Interviewer: The target is a bacterial YcfA family protein, with this sequence: MSPRLPNITAKEAASAFAKAGFKLVGQRGSHARMKNAEGVQIVIPMHTGDIKRPLLKAAIKQAGLTETEFRKLL

The starting nanobody is: QVQLQESGGGLVQAGGSLRLSCKASGIILSSMLNTWYRQAPGKERELVALITSNGYPVTVDSVKGRFTISRDNVQNTVYLEMNNLKPEDTAVYYCNAKRLGRKPQYWGQGTQVTVSS

The predicted pose of the binder on its target:
Amino acid sequence: MSPRLPNITAKEAASAFAKAGFKLVGQRGSHARMKNAEGVQIVIPMHTGDIKRPLLKAAIKQAGLTETEFRKLL
Amino acid sequence: QVQLQESGGGLVQAGGSLRLSCKASGIILSSMLNTWYRQAPGKERELVALITSNGYPVTVDSVKGRFTISRDNVQNTVYLEMNNLKPEDTAVYYCNAKRLGRKPQYWGQGTQVTVSS
């Protein structure tokens, strides 16, 4: 069995995506956009508290990471 | 054409060291996520270490402190330095490279590491 993704904040998620090569490129309302050198874009909800798990899983998928790979960057 | 070629495997006594290499042609490893996996007979392939395009290295807990991943961007090569090897490290080791997003990933052919007691 694979370990579950932990509950994490937007700041923690952004830090993990930064290790994967994503940089903040803008924010619209409560959603931040990050982009890597290849032009892949992801959206991170910036609400206070932990990111809702379906939204976190969607961001990981947008980045092209598996959940296992993403956990290693936390 | 894209190729990943692993080398550096072999037979080693417990406590010994090996350095695996994964040399790429046709792709630039420094723009990709580079991962070492291993597969022992009868087991699922498991992630051992990764290094991101930003050069951030990670190893899994079972090998932490013993294995080190690194990348030489001039030589377009990823390494896995393996120290204090144990019989349970015996496996075929595979390198993998992928661009993030929906782009294809690439696998090497594997290199055998056998650790005798």

Designer: Everything said here about structures and binding comes from computational predictions, not measurements.

Interviewer: With each chain numbered sequentially, the first round makes the binder change N54G, in CDR2. What happens?

Designer: It is predicted to be deleterious, so the starting design remains the incumbent. Asn54 hydrogen-bonds to the backbone of target Ala18, whereas glycine makes no lasting contact. The cost probably comes from having no side chain against the target, or from a looser loop.

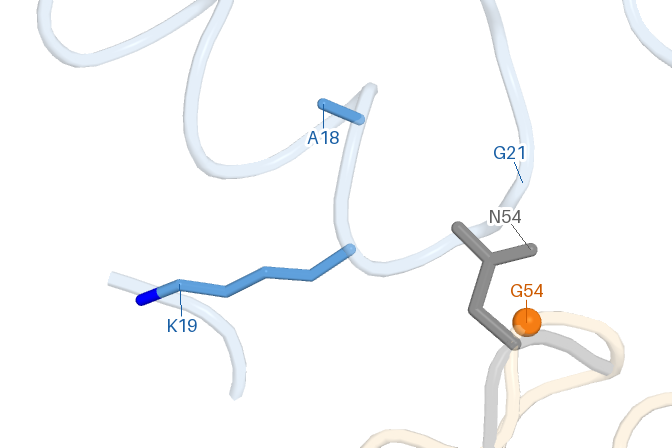
N54G beside target Ala18, Lys19 and Gly21, with the old side chain in gray, the new residue in orange and target residues in blue. Each close-up shows one of several predicted models, with close polar atoms joined by dashes; only those that persist from model to model count as bonds in the text.

Interviewer: What about K98S with L100Y, both in CDR3?

Designer: That variant is far less likely to bind, by the model. Lys98 forms a salt bridge with target Glu69 and a hydrogen bond to the backbone of target Gly64, while Leu100 rests against target Phe22 and Leu65. Afterwards the binder cannot be placed reliably. Lost charge or added bulk could be responsible.

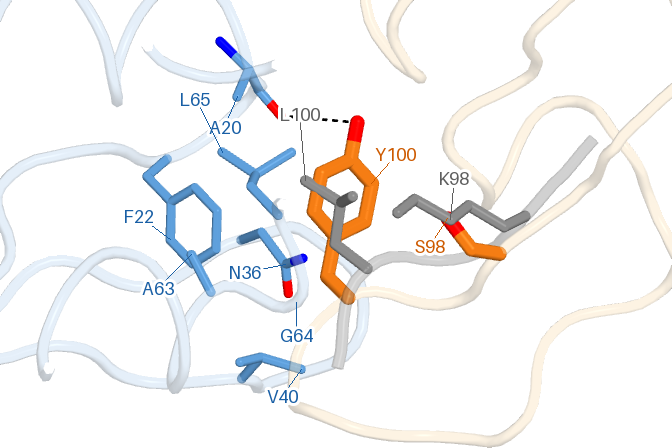
K98S and L100Y, with target residues including Phe22, Gly64 and Leu65.

Interviewer: And L50S, in CDR2?

Designer: It is predicted to be strongly deleterious. Leu50 lies against Glu69 on a target helix, and with serine no convincing complex emerges. Even glutamate has a nonpolar stretch, which leucine may cover better than a small polar residue can.

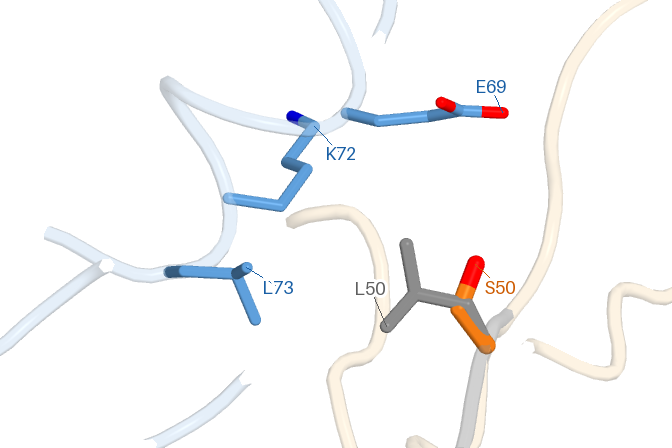
L50S laid onto the incumbent's pose, near target Glu69, Lys72 and Leu73.

Interviewer: The next round pairs G55A and V58S in CDR2. How does it fare?

Designer: The pair is predicted to be beneficial and is carried forward. Neither glycine nor alanine at 55 holds a target contact. Ser58 keeps valine's packing against target Lys72 and adds a hydrogen bond to its backbone, and the backbone of binder Thr59 now bonds to that lysine too. Hydrogen bonds from binder Tyr56 to target Lys19 and from binder Gly101 to target Ala63 disappear. Anchoring at Lys72 plausibly outweighs those losses, though alanine might also help by stiffening the loop.

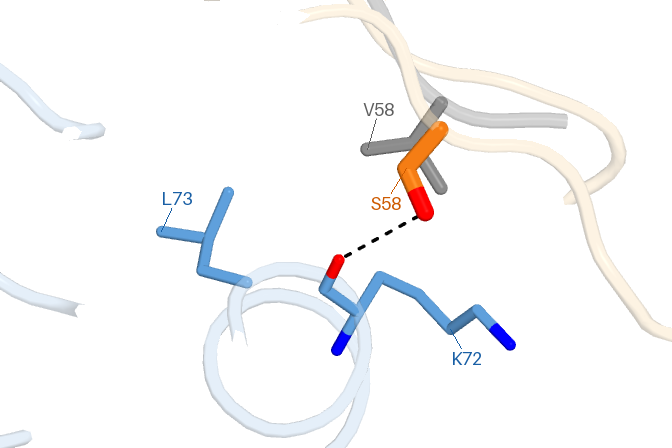
V58S beside target Lys72 and Leu73.

Interviewer: What do L50Q and S53M do in the same loop?

Designer: They make binding less likely, by the model, and are dropped. In the incumbent, Leu50 touches target Glu69 and Lys72. Glutamine stays against Glu69 and hydrogen-bonds to its backbone, but loses Lys72. Ser53 only grazes target Ala20 and Gly21, while methionine settles against Ala20. The new contacts may not repay the loss of leucine's nonpolar surface, but either change could be at fault.

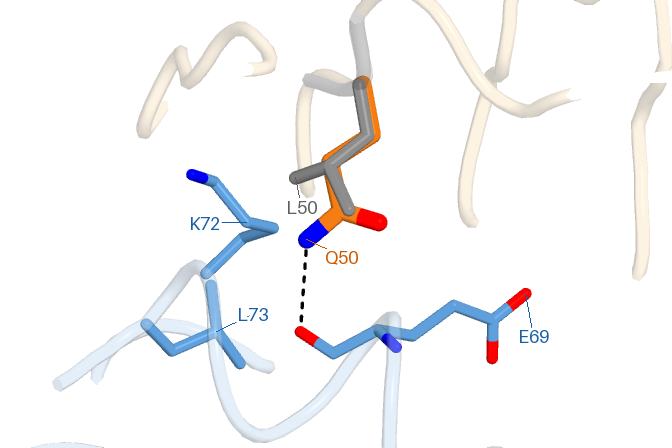
L50Q with target Glu69, Lys72 and Leu73.

Interviewer: How about L33Y in CDR1 with R99G in CDR3?

Designer: Together they are predicted to be highly deleterious. Leu33 sits against target Glu69 and Arg99 brushes target Glu38, but the variant has no dependable placement. Tyrosine could crowd the helix, or glycine could slacken CDR3.

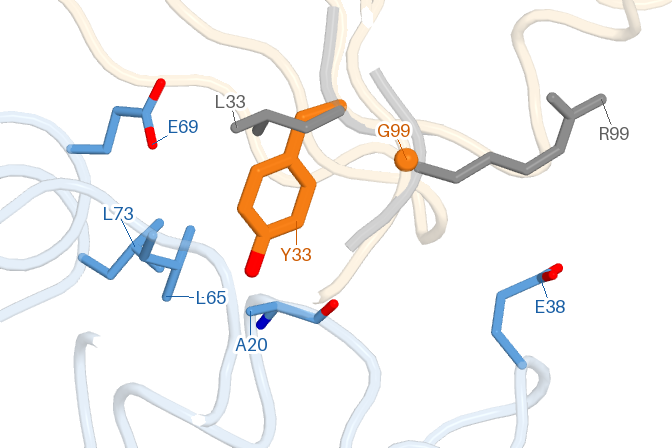
L33Y and R99G laid onto the incumbent's pose, with target residues including Glu38 and Glu69.

Interviewer: And R99K alone?

Designer: It is predicted to be neutral, so Arg99 stays. Where arginine makes only glancing contact, lysine packs against target Glu38 and forms a salt bridge with it. Meanwhile binder Lys103 loses its own bridge to Glu38, so one charge pair seems simply to replace another.

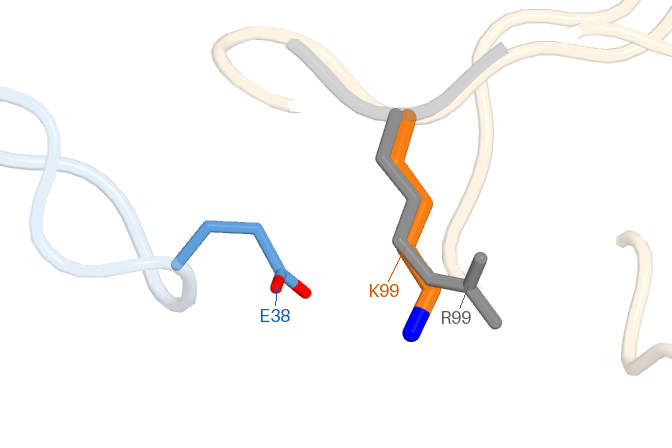
R99K next to target Glu38.

Interviewer: What comes of N34T in CDR1 with P104I in CDR3?

Designer: This design is more likely to bind, by the model, and becomes the incumbent. Neither position has a persistent target contact before or after. Elsewhere, binder Arg102 takes over from Lys103 in bridging to target Glu38. That swap does not clearly explain the gain, which may involve loop shape and cannot be assigned to either change.

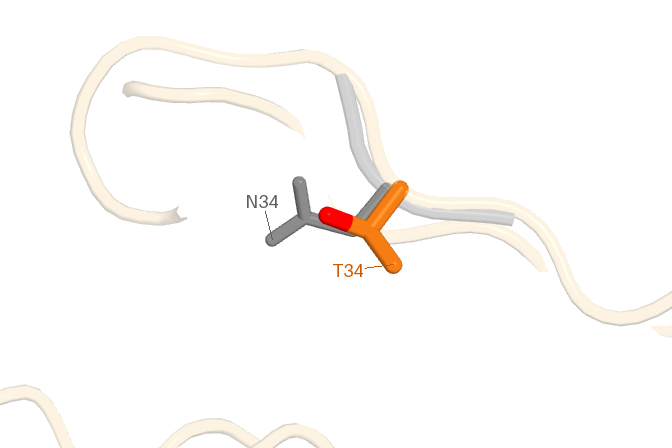
N34T, with no target residue near enough to be drawn.

Interviewer: Next are L50E and K98M. What is the result?

Designer: Binding becomes much less likely, by the model. Leu50's packing on target Glu69 and Lys72, and Lys98's bonds to target Gly64 and Glu69, give way to an uncertain arrangement. Adding a negative charge near Glu69 while removing its positive partner is a plausible cause.

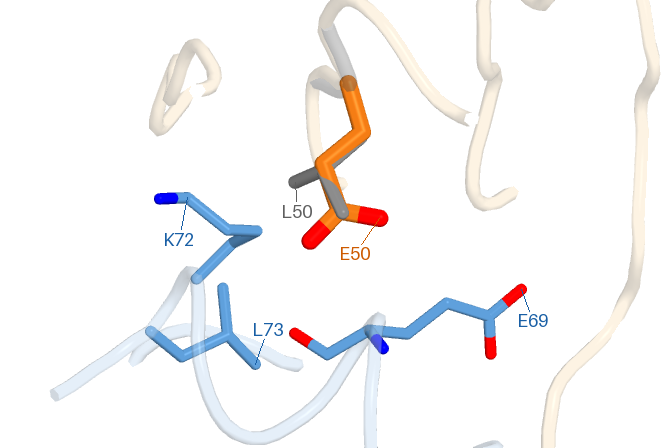
L50E laid onto the incumbent's pose, beside target Glu69, Lys72 and Leu73.

Interviewer: And Y56R in CDR2, together with K98P?

Designer: The combination is predicted to be severely deleterious. Tyr56 lies against target Lys19 and Leu73, and Lys98 holds target Gly64 and Glu69, but the variant finds no trustworthy fit. Arginine might be repelled by Lys19, while proline removes a charge and constrains the backbone. Their effects cannot be separated.

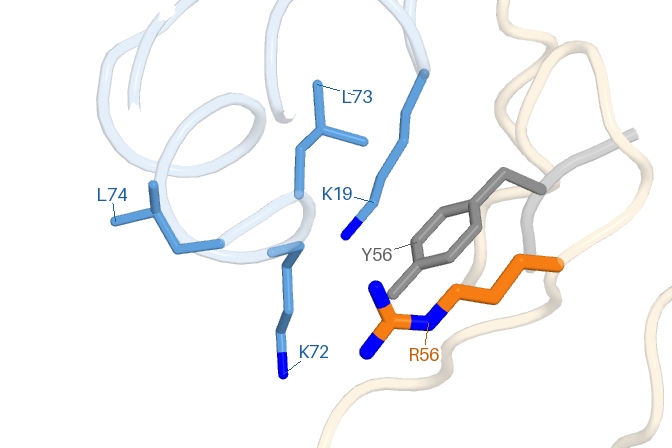
Y56R among target Lys19, Lys72, Leu73 and Leu74.

Interviewer: What does N54V do?

Designer: It is predicted to be beneficial and joins the incumbent. Asparagine's hydrogen bond to the backbone of target Ala18 is exchanged for valine packing against target Lys19. Glycine and valine both give up that bond, with opposite outcomes. This suggests that the position rewards a side chain that meets the target, and that valine suits the hydrocarbon part of the lysine.

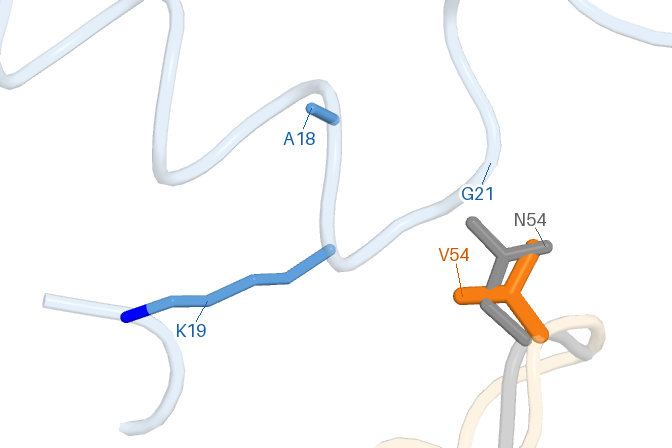
N54V beside target Ala18, Lys19 and Gly21.

Interviewer: How does the round with L50F and K98Y go?

Designer: The model makes this variant far less likely to bind. Leu50's contacts with target Glu69 and Lys72 and Lys98's with target Gly64 and Glu69 have no clear successors, since the complex is poorly defined. The rings may be too bulky here, and tyrosine cannot replace the salt bridge.

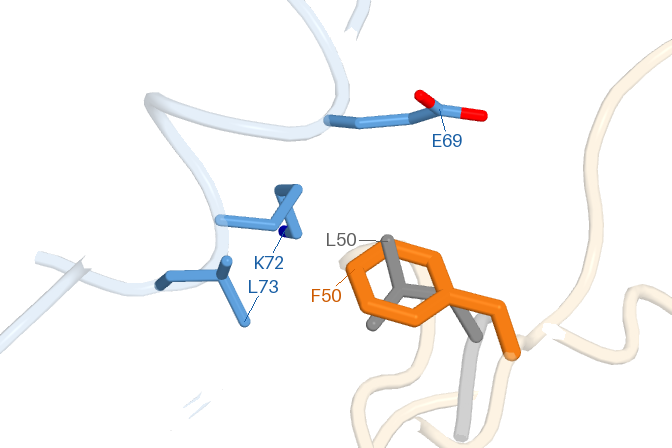
L50F near target Glu69, Lys72 and Leu73.

Interviewer: What about T59S, in CDR2?

Designer: The prediction is neutral, and Thr59 is kept. Both residues hydrogen-bond to target Lys72 through their own backbone, which probably explains the tolerance. Binder Val60 loses its contact with Lys72 at no evident cost.

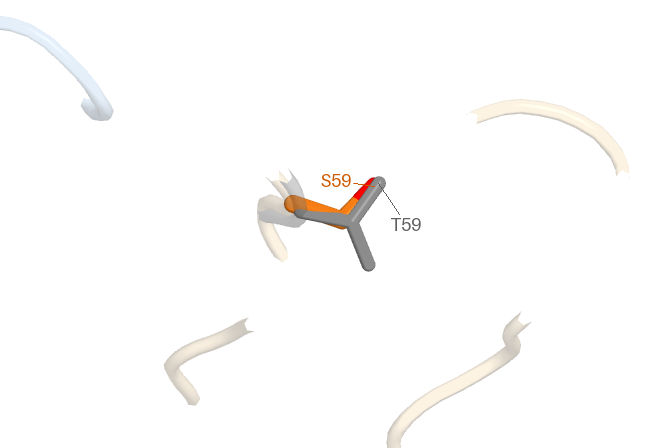
T59S, with no target residue close enough to appear.

Interviewer: And R102H, in CDR3?

Designer: It is about as likely to bind as the incumbent, by the model, so Arg102 remains. The salt bridge to target Glu38 becomes a hydrogen bond, and binder Leu100 loses a backbone hydrogen bond to target Asn36. Glu38 appears to accept different polar partners.

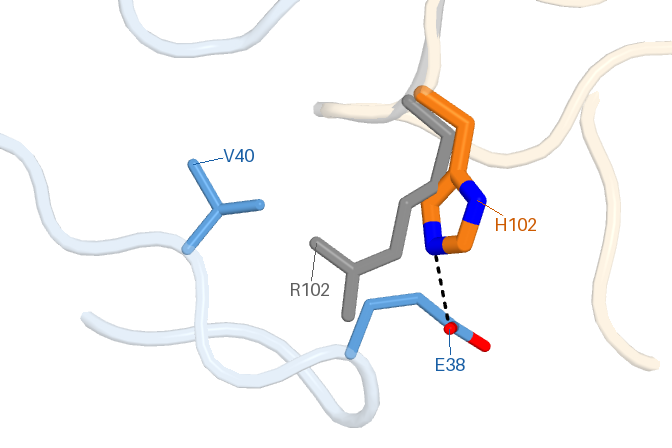
R102H with target Glu38 and Val40.

Interviewer: What happens with T52K in CDR2 and G101R in CDR3?

Designer: They are predicted to be strongly deleterious. Thr52 hydrogen-bonds to the backbone of target Lys19 and nestles against Lys19 and Ala20, while Gly101 skims target Val40, Ala63 and Gly64. With both replaced, the binder has no reliable position. Either long, charged side chain might not fit where a small residue does.

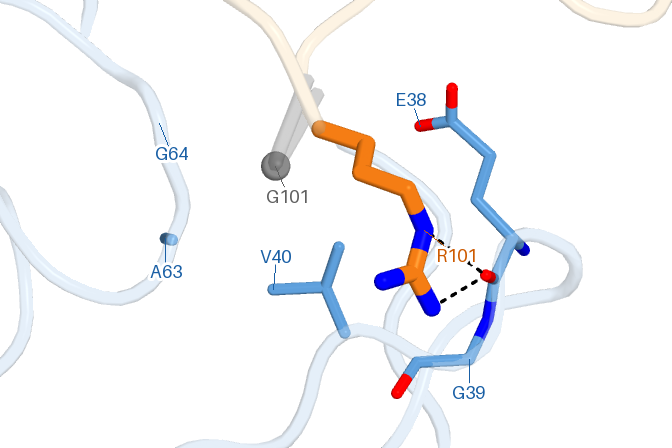
G101R with target residues including Val40, Ala63 and Gly64.

Interviewer: And S53N, in CDR2?

Designer: It leaves the design much less likely to bind, by the model. Ser53 has only light contact with target Ala20 and Gly21, yet asparagine leaves the docking unresolved. The contacts do not explain this, and size alone is a poor answer, since the earlier variant with Met53 still docks.

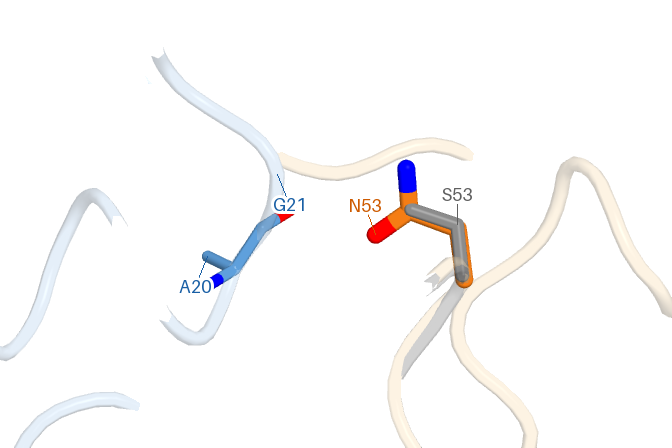
S53N laid onto the incumbent's pose, near target Ala20 and Gly21.

Interviewer: Which design is best overall?

Designer: The one carrying N34T, N54V, G55A, V58S and P104I. By the model, it is far more likely to bind than the start, and its interface is confidently predicted. Its sequence is: QVQLQESGGGLVQAGGSLRLSCKASGIILSSMLTTWYRQAPGKERELVALITSVAYPSTVDSVKGRFTISRDNVQNTVYLEMNNLKPEDTAVYYCNAKRLGRKIQYWGQGTQVTVSS

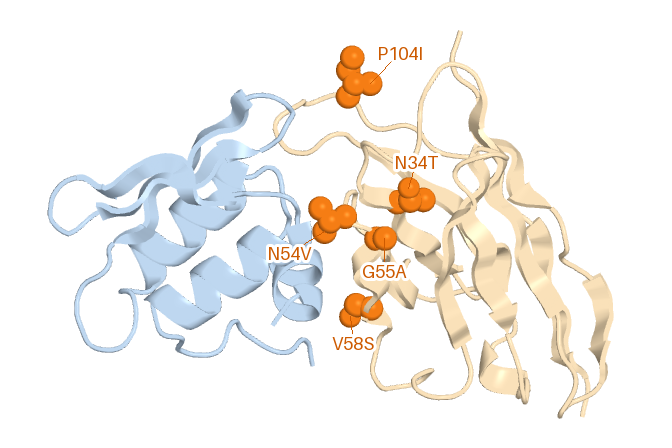
The whole final complex, with the target in pale blue, the binder in pale orange and side chains that differ from the start as orange spheres.

Interviewer: So what does this target want from a binder?

Designer: The predictions favor nonpolar cover around target Glu69, supplied by binder Leu33, Leu50 and framework Leu47, with Lys98 providing the opposite charge. Along the same helix, they favor hydrogen bonds to target Lys72 from a small polar residue at binder position 58 and from the backbone at 59, where threonine or serine serves.

Around target Lys19, the preferred binder residues are a compact, hydrogen-bonding Thr52, a nonpolar Val54 and an aromatic Tyr56. In CDR3, Leu100 covers target Leu65, while Arg99 and Arg102 pair with target Glu38, a more forgiving spot that also accepts lysine at 99 or histidine at 102.

The predictions disfavor serine at binder position 50, asparagine at 53 and glycine at 54. Every variant replacing Leu50 fares worse, and every one replacing Lys98 far worse, although Lys98 never changes alone. Paired changes likewise suggest caution with a ring at 33 and with long positive side chains at 52, 56 and 101.